The target was a cold-shock protein from Microvirga.

Target sequence: MMTDKVKSYDEAEGFGFIQPDDAGQDVFVNAIAVERAGLSDLVAGQMASFDTFIDRRSGMIAIHDVEAA

Starting antibody Fv, numbered sequentially along each chain: VH: QVQLQQSGAELVKPGASVKLSCKASGYTFTHYTMHWVKQRPGQGLEWIGEIMIVLDIINYNQIFEGKATLTVDKSSTTAYLQLSSLTSEDSAVYYCARENYFIIAMDYWGQGTSVTVSS VL: DIVMTQSPSSLTVTAGEKVTMTCKSSQSLFSSSLNKNLLTWYQQIPGQPPKLLIYWASTRYSGVPDRFTGSGSGTDFTLTISSVQAEDLAVYYCQNVLTITLTFGVGTKLELK

Structure prediction before any mutation:
């Protein structure tokens, strides 16, 4: 798992982003991952621990598992 | 309770178009990807395509490009499959199915809509 | 596109027997980023829609009886039913969920004597 800061999360739309330390592409956060962590939202600047994968349909780097750090 | 309620059976003429609906309830519609799957009588399952609703990303199985069109209406939590230029090869049961992003599988399926194309 | 080959096409067994069916993909279904094999099994009872049985090749979906076991990796996968029950009469489909185009096997039909 990696740990980085939440860039944004829109609870109403059910998605967000984490900006990685290495100035790489933002990591997409899906509401399903947030809900699985027992959370209703994430807050910008919050530290989160996460695993990533390449989402086949978008080609983005996306969260598979997330925890509040 | 997650439910995918599909529209009723269709009896249509060759060359026509039909638009099938899949009304979702019991979950947050935009958080999941909706798939459509074709099954001809006595045959296996064929993936038509998907729409990832939150990002409006649509992917089609190449064999259905030009045949199928996937849309959604977020306000009514309804997914649609439009089939154009119908032939007898389009006679089938059509399913909508929700994908759970974490498990990467279709965890809930609609009851199916039968389409019969008759001359 | 990844071709999914299931065998046998059908099999007939007595209730209580162990059955094994196979699914082979034309390319590996292993995802290194998820550390999972992205192979899904569905059960379709006659007259019903498919329902999810196994995901990630070997994880049973909620409510699926313990008699169902998924195994295998890479290109070779197996679904085993340890003691077949009357309600297991169905067609079983494997599915590639690794690539943009999702593909199903043609199915294995399970019949009881």
């Amino acid at each position: 798992m990696m740990t980085d800061k939440v860039k944004s999360y829109d609870e109403a739309e059910g998605f967000g982003f984490i900006q990685p330390d290495d100035a790489g592409q933002d990591v997409f956060v899906n509401a399903i991952a947030v809900e699985r962590a027992g959370l209703s939202d994430l807050v910008a600047g919050q530290m989160a621990s996460f695993d990533t994968f390449i989402d086949r349909r978008s080609g983005m780097i996306a969260i598979h598992d997330v925890e509040a750090a | 309770q997650v439910q995918l309620q599909q529209s009723g059976a269709e009896l249509v003429k060759p060359g026509a178009s039909v638009k099938l609906s899949c009304k979702a309830s019991g979950y947050t519609f935009t958080h999941y990807t909706m798939h459509w799957v074709k099954q001809r009588p006595g045959q296996g399952l064929e993936w038509i395509g998907e729409i990832m609703i939150v990002l409006d990303i649509i992917n089609y199985n190449q064999i259905f490009e030009g045949k199928a069109t996937l849309t959604v209406d977020k306000s009514s939590t309804t997914a649609y499959l439009q089939l154009s230029s119908l032939t007898s090869e389009d006679s089938a049961v059509y399913y909508c199915a929700r994908e759970n992003y974490f498990i990467i599988a279709m965890d809930y399926w609609g009851q199916g809509t039968s389409v019969t194309v008759s001359s | 596109d990844i071709v999914m080959t299931q065998s046998p096409s059908s099999l007939t067994v007595t209730a209580g027997e162990k059955v094994t069916m196979t699914c082979k993909s034309s390319q590996s279904l292993f995802s290194s980023s998820l550390n999972k094999n992205l192979l899904t099994w569905y059960q379709q009872i006659p007259g019903q829609p498919p329902k999810l049985l196994i995901y990630w090749a070997s994880t049973r979906y909620s409510g699926v009886p313990d008699r169902f076991t998924g195994s295998g990796s890479g290109t070779d996968f197996t679904l085993t039913i340890s003691s077949v029950q009357a309600e297991d009469l169905a067609v079983y489909y494997c599915q590639n969920v690794l690539t943009i185009t999702l593909t199903f096997g043609v199915g294995t039909k399970l019949e009881l004597k």

Every structure and outcome here is a computational prediction, and none comes from an assay.

In the first step, heavy-chain Thr30→Ser and Tyr101→Lys yielded a binder predicted to grip the target less firmly than the working design (the best so far, here the starting Fv). Thr30, in CDR-H1, had only grazed target Glu13, whereas Tyr101, in CDR-H3, had rested against target Asn30, Ile32 and Phe53. The new complex could not be placed reliably. Exchanging a ring for a flexible, charged chain on that largely hydrophobic patch was the likelier cause, though the replacements were not tested apart. Both were dropped.

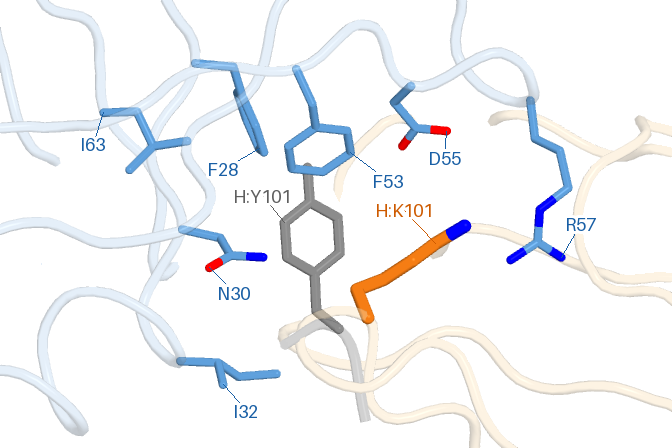
Heavy-chain Tyr101→Lys near target Asn30, Ile32 and Phe53, with the old side chain gray, the new one orange and target residues blue, as in all close-ups. Each close-up shows one of several predicted models, with close polar atoms joined by dashes; the discussion ignores those that don't recur across predictions.

Predicted binding after heavy-chain Met52→Glu and Asn59→Tyr, both in CDR-H2, was tentatively reduced. Met52 had lain against target Phe28 and Arg57, and Asn59 had just reached Arg57. No dependable binding arrangement emerged. A carboxylate beside the target's phenyl ring or crowding by the larger tyrosine could each have been responsible, and neither replacement was kept.

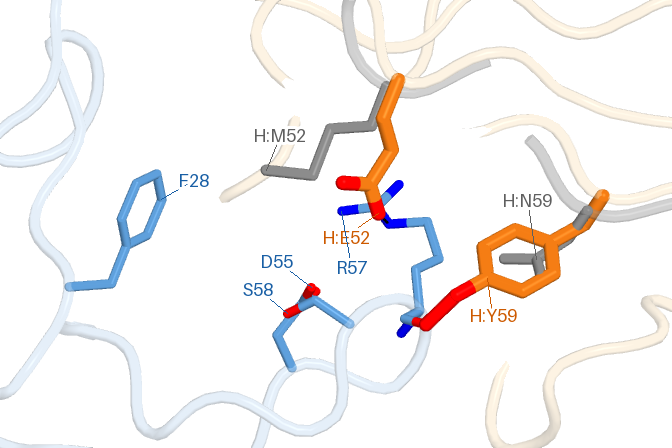
Heavy-chain Met52→Glu and Asn59→Tyr with target Phe28, Asp55, Arg57 and Ser58.

For the binder carrying light-chain Leu102→Asn, in CDR-L3, the modelled association was on par with the working design. Leucine had leaned on target Arg56, and asparagine hydrogen-bonded to it instead. A backbone hydrogen bond to that arginine also shifted from light-chain Ile100 to Thr99. Arginine offers both a hydrocarbon stem and a polar tip, which may explain why either partner served. Leucine stayed.

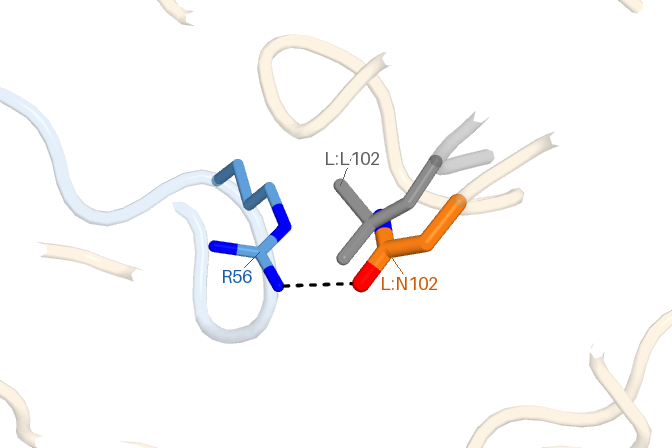
Light-chain Leu102→Asn beside target Arg56.

Light-chain Leu34→Asp, in CDR-L1, was probably indistinguishable from the working design in predicted binding. Leucine had covered target Phe53 and His64, while aspartate still met Phe53 and hydrogen-bonded to His64. Light-chain Ser33 gained a hydrogen bond to the backbone of target Ile54, but heavy-chain Phe102 lost its backbone bond to His64 and light-chain Trp56 lost contact with the same histidine. Gains and losses apparently cancelled, and the replacement was set aside.

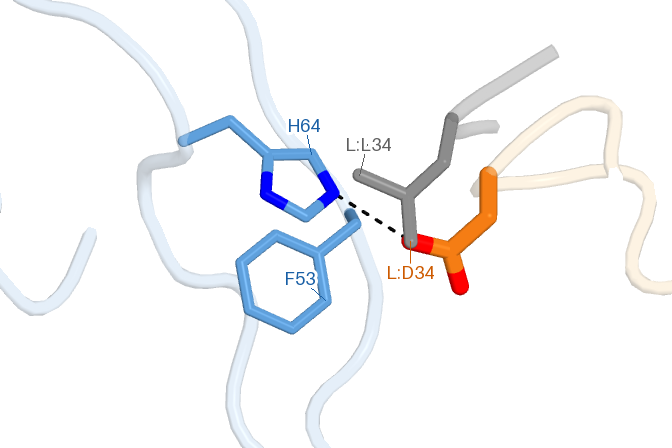
Light-chain Leu34→Asp with target Phe53 and His64.

Heavy-chain Asn100→Arg, in CDR-H3, seemed to leave predicted affinity intact. Asparagine had only brushed target Ile32, and arginine found no lasting partner. Heavy-chain His31 settled against Ile32, and the contacts with the target's Ile54 backbone and His64 shifted as in the previous step. A long, charged side chain evidently added little without something to pair with, so asparagine remained.

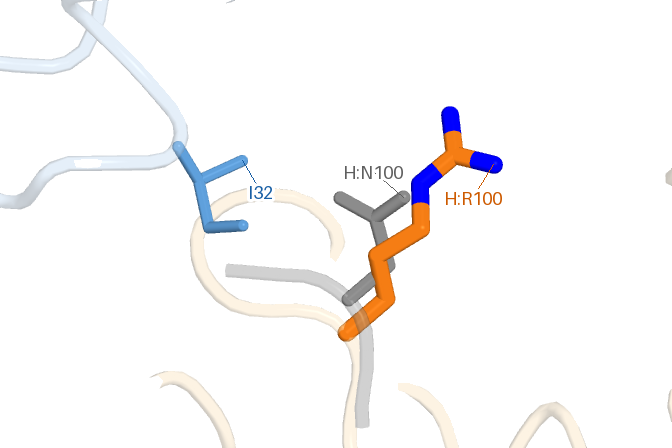
Heavy-chain Asn100→Arg near target Ile32.

Light-chain Ser33→Trp yielded a binder expected to hold the target less firmly than the working design. The small CDR-L1 serine had sat against target Phe53, and with tryptophan the complex could no longer be modelled with confidence. Two aromatic rings can pair well given room, but this position probably had too little for an indole. Serine was retained.

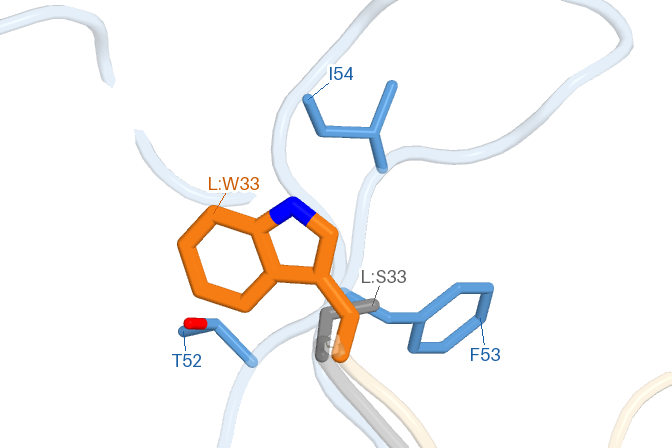
Light-chain Ser33→Trp with target Thr52, Phe53 and Ile54.

Computed binding after light-chain Ile100→Leu appeared unchanged. This CDR-L3 residue hydrogen-bonded to target Arg56 through its backbone both before and after. A main-chain bond can be indifferent to a swap between similar side chains, and the working design stayed as it was.

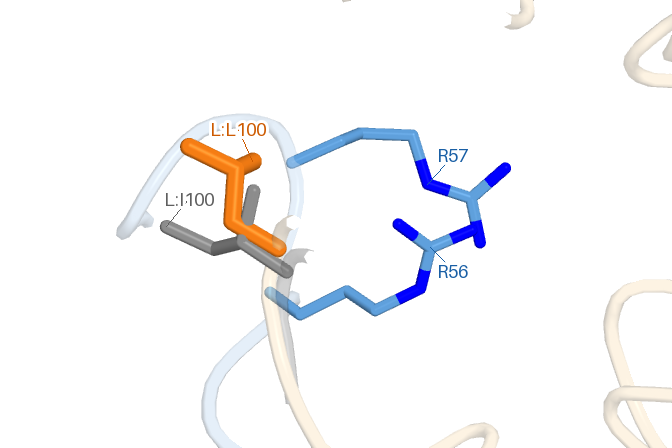
Light-chain Ile100→Leu with target Arg56 and Arg57.

With heavy-chain Glu50→Lys, in CDR-H2, the predicted association was disfavored relative to the working design. Glutamate had formed salt bridges with target Arg56 and Arg57, neighbors in one loop, and had also lain alongside Arg57. The lysine variant gave no trustworthy model of the complex. Reversing the charge presumably turned attraction to both arginines into repulsion, and it was discarded.

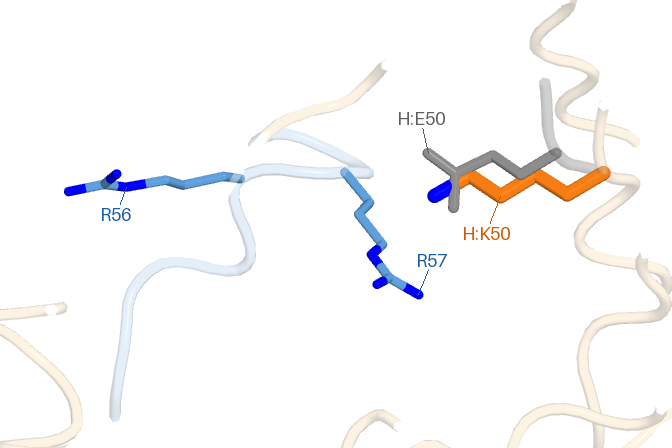
Heavy-chain Glu50→Lys with target Arg56 and Arg57.

Heavy-chain Met52→Tyr was flagged in the predictions as probably tighter than the working design. Methionine had touched target Phe28 and Arg57. Tyrosine gave up Phe28, stayed against Arg57 and added a hydrogen bond to target Asn30. Heavy-chain His31 also met target Ile32, and light-chain Ser33 bonded to the target's Ile54 backbone, although heavy-chain Glu50 lost its salt bridge to Arg57. A ring to lie against arginine and a hydroxyl to reach asparagine plausibly suited this site better than methionine did. Tyr52 entered the working design.

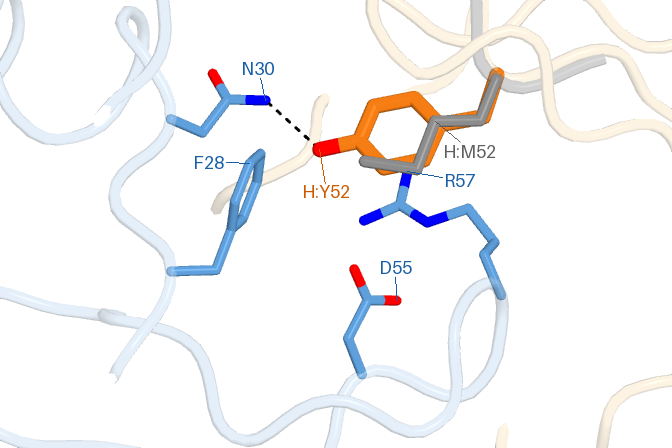
Heavy-chain Met52→Tyr with target Phe28, Asn30, Asp55 and Arg57.

Light-chain Leu102→Trp appeared to leave modelled affinity where it was. Tryptophan rested on target Arg56 as leucine had, and heavy-chain Glu50 recovered its salt bridge to target Arg57. Since leucine, asparagine and tryptophan had all fared alike, this position seemed tolerant of both size and polarity. The replacement was not adopted.

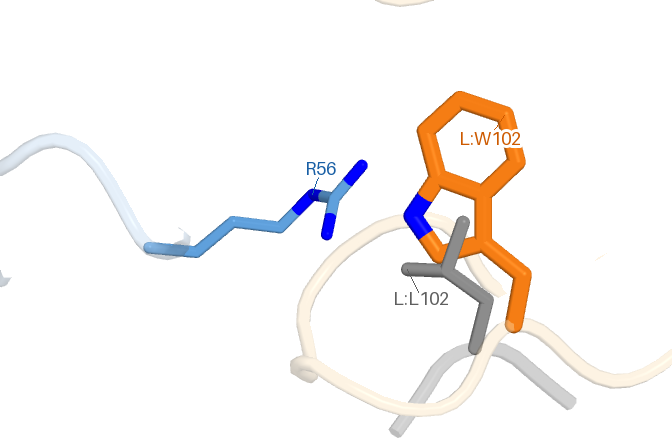
Light-chain Leu102→Trp beside target Arg56.

Light-chain Leu34→Ile gave a binder with a weaker predicted grip than the working design. Both isomers contacted target Phe53 and His64, but light-chain Ser33 lost its bond to the target's Ile54 backbone and heavy-chain His31 left target Ile32. Aspartate had been tolerated here in an earlier design, so shape may have mattered more than hydrophobicity: only isoleucine branches at the β-carbon, which could have nudged CDR-L1. Leucine stayed.

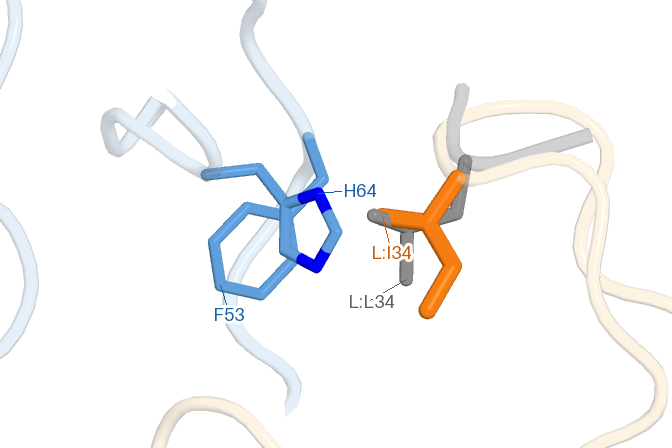
Light-chain Leu34→Ile with target Phe53 and His64.

Predicted binding after heavy-chain Ile104→Tyr and light-chain Thr99→Glu was tentatively improved. Ile104, in CDR-H3, had scarcely reached target Phe53. Tyrosine lay against target Arg56 and Arg57 and hydrogen-bonded to Asp55 and the Arg56 backbone. Light-chain position 99, in CDR-L3, only grazed Arg56 with either side chain.

Elsewhere on the heavy chain, the His31 and Tyr101 backbones bonded to target Asn30 and Arg57, respectively, and Phe102 met target Ile32. Thr33 and Glu50 lost contacts with Arg57, and Tyr101 lost a bond to the target's Ile63 backbone. The contacts pointed to the new tyrosine, but the added negative charge near Arg56 might also have helped, and no variant separated them. Both replacements were carried forward.

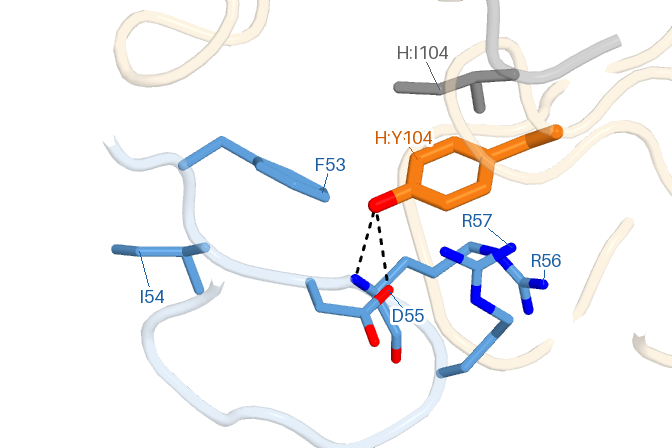
Heavy-chain Ile104→Tyr with target Phe53, Ile54, Asp55, Arg56 and Arg57.

For the binder carrying light-chain Ser31→Asn, the computed association was less favorable than for the working design. Neither residue at this CDR-L1 position made lasting contact with the target. Even so, light-chain Ser33 drew away from target Ile54, heavy-chain Phe102 left target Phe53, and heavy-chain His31 lost its backbone bond to target Asn30. The effect was presumably indirect, and the contacts did not reveal its origin. Serine was kept.

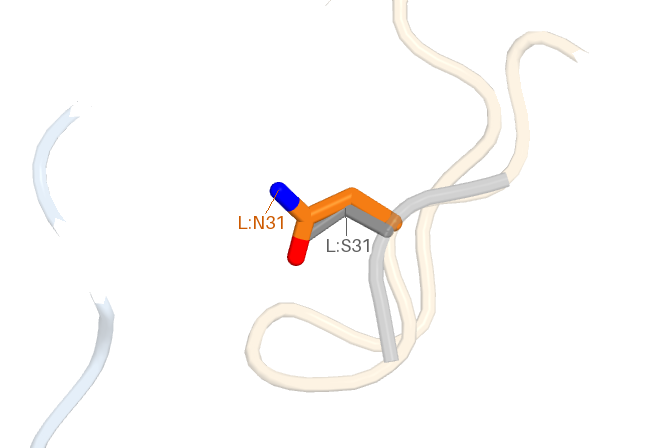
Light-chain Ser31→Asn, with no target residue close enough to be drawn.

Heavy-chain Ile57→Glu, in CDR-H2, was probably far looser than the working design, according to the prediction. Both side chains lay against target Ser58, and glutamate formed no salt bridge despite the nearby target Arg57. Heavy-chain Thr33 and Glu50 regained contacts with that arginine, while heavy-chain His31 lost its backbone bond to target Asn30 and Tyr101 left target Ile32. Partly burying an unpaired charge may have been costly, though the contacts hardly accounted for so large a drop. The replacement was rejected.

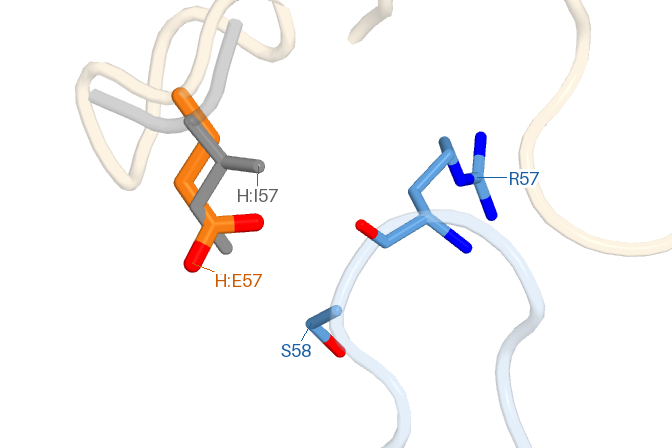
Heavy-chain Ile57→Glu with target Arg57 and Ser58.

Heavy-chain Thr30→Arg seemed to enhance predicted affinity. In the working design, threonine had no stable contact with the target. Arginine reached target Glu13, in a loop, lying along it and forming both a salt bridge and a hydrogen bond to its backbone. Unlike the arginine tried at heavy-chain position 100, this one had an acidic partner within reach, which likely explained the gain. Arg30 joined the working design.

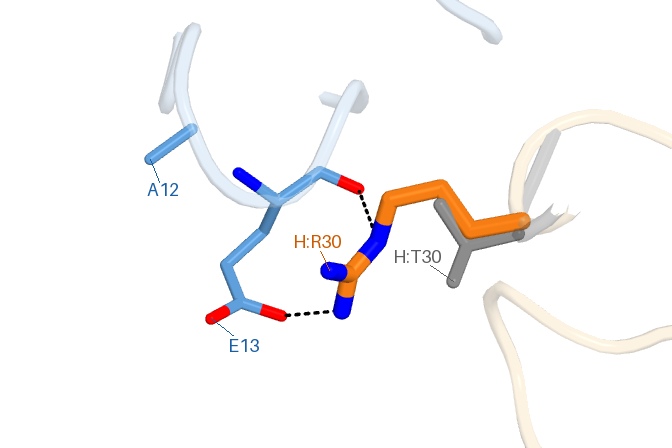
Heavy-chain Thr30→Arg with target Ala12 and Glu13.

Heavy-chain Phe102→Tyr produced a binder modelled to grip less firmly than the working design. This CDR-H3 phenylalanine had nestled among Ile32, Ala33 and Arg36 of the target's helix and Phe53 and His64 of its strands. Tyrosine hydrogen-bonded to the His64 backbone but lost Ala33 and Phe53, and heavy-chain His31 lost its backbone bond to target Asn30. Accommodating the hydroxyl probably displaced the ring, at a cost the new bond did not repay. Phenylalanine remained.

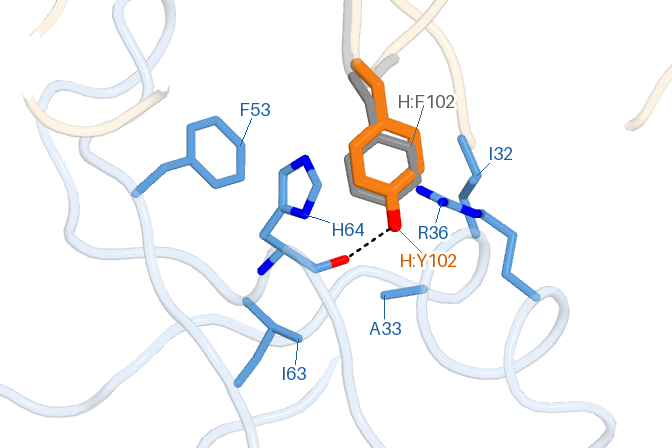
Heavy-chain Phe102→Tyr with target Ile32, Ala33, Arg36, Phe53, Ile63 and His64.

Expected binding after heavy-chain Val54→Pro and Phe102→Ile was reduced by a large margin. Val54, in CDR-H2, had rested on target Phe15, whereas proline only skimmed target Glu13, Phe15 and Asn30. Isoleucine kept target Ala33, Arg36 and His64 but missed Ile32 and Phe53. Heavy-chain His31 traded target Asn30 and Ile32 for Gly14 and Glu35, and heavy-chain Thr33 gained a bond to target Arg57 as Asn59 lost one. Two hydrophobic contacts had thinned at once, so the blame could not be divided. Neither replacement was kept.

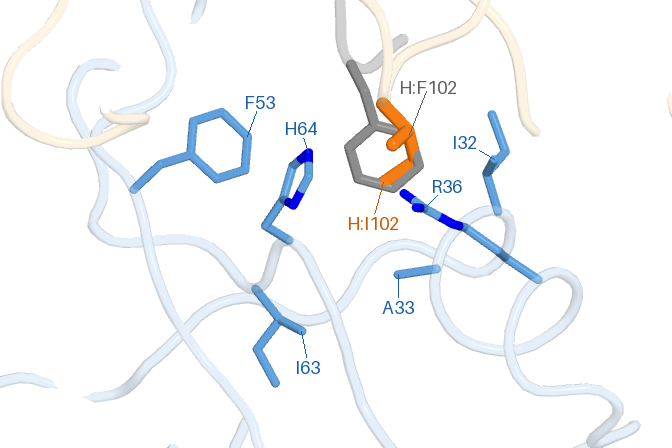
Heavy-chain Phe102→Ile with target Ile32, Ala33, Arg36, Phe53, Ile63 and His64.

With heavy-chain Ile103→Glu, in CDR-H3, the predicted association was favored over the working design. Isoleucine had made no persistent contact, whereas glutamate formed a salt bridge with Arg36 on the target's helix. Heavy-chain Thr33 engaged target Arg57 and Val54 reached target Phe28, while heavy-chain Tyr101 eased off Arg57 and Phe102 left target Ile32 and Ala33. Pairing a previously idle position with an opposite charge apparently outweighed those losses, and Glu103 was kept.

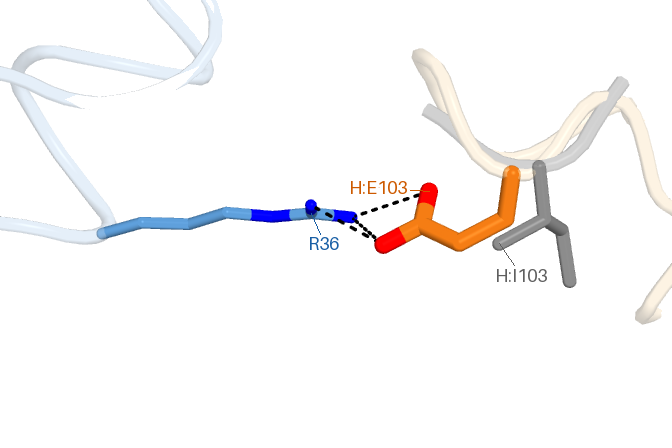
Heavy-chain Ile103→Glu beside target Arg36.

That step gave the best design overall, predicted to bind far better than the starting Fv and with a confidently modelled interface. It carried heavy-chain Thr30→Arg, Met52→Tyr, Ile103→Glu and Ile104→Tyr, along with light-chain Thr99→Glu.

Final sequence: VH: QVQLQQSGAELVKPGASVKLSCKASGYTFRHYTMHWVKQRPGQGLEWIGEIYIVLDIINYNQIFEGKATLTVDKSSTTAYLQLSSLTSEDSAVYYCARENYFEYAMDYWGQGTSVTVSS VL: DIVMTQSPSSLTVTAGEKVTMTCKSSQSLFSSSLNKNLLTWYQQIPGQPPKLLIYWASTRYSGVPDRFTGSGSGTDFTLTISSVQAEDLAVYYCQNVLEITLTFGVGTKLELK

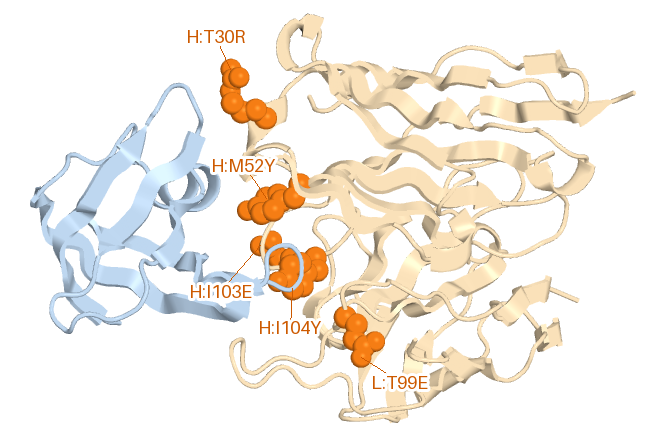
The final complex, with the target pale blue, the binder pale orange and the side chains that differ from the start shown as orange spheres.

Taken together, the predictions favored acidic and aromatic side chains around the target's Arg56–Arg57 loop. Heavy-chain Glu50 and Glu99 supplied the salt bridges, while heavy-chain Tyr52 and Tyr104 combined ring contact with hydrogen bonding. The target's hydrophobic surface was best served by heavy-chain Tyr101 over Ile32 and Phe53, heavy-chain Phe102 against Phe53 and His64, and the nonpolar heavy-chain Val54 and Leu55 over Phe15 and Phe28. Beside target Phe53, the models preferred a small residue at light-chain position 33, and leucine over isoleucine at 34.

Added charge was favored where it had a partner, as with heavy-chain Glu103 at target Arg36 and heavy-chain Arg30 near target Glu13. In the final model, that arginine lay against Glu13 and bonded to the target's Ala12 backbone, without the earlier salt bridge. Light-chain positions 100 and 102 tolerated the replacements tried. The predictions argued against a positive charge at heavy-chain position 50, glutamate in place of heavy-chain Ile57, tryptophan or asparagine in place of light-chain Ser33 and Ser31, respectively, and replacements of heavy-chain Phe102 that gave up contact with target Phe53.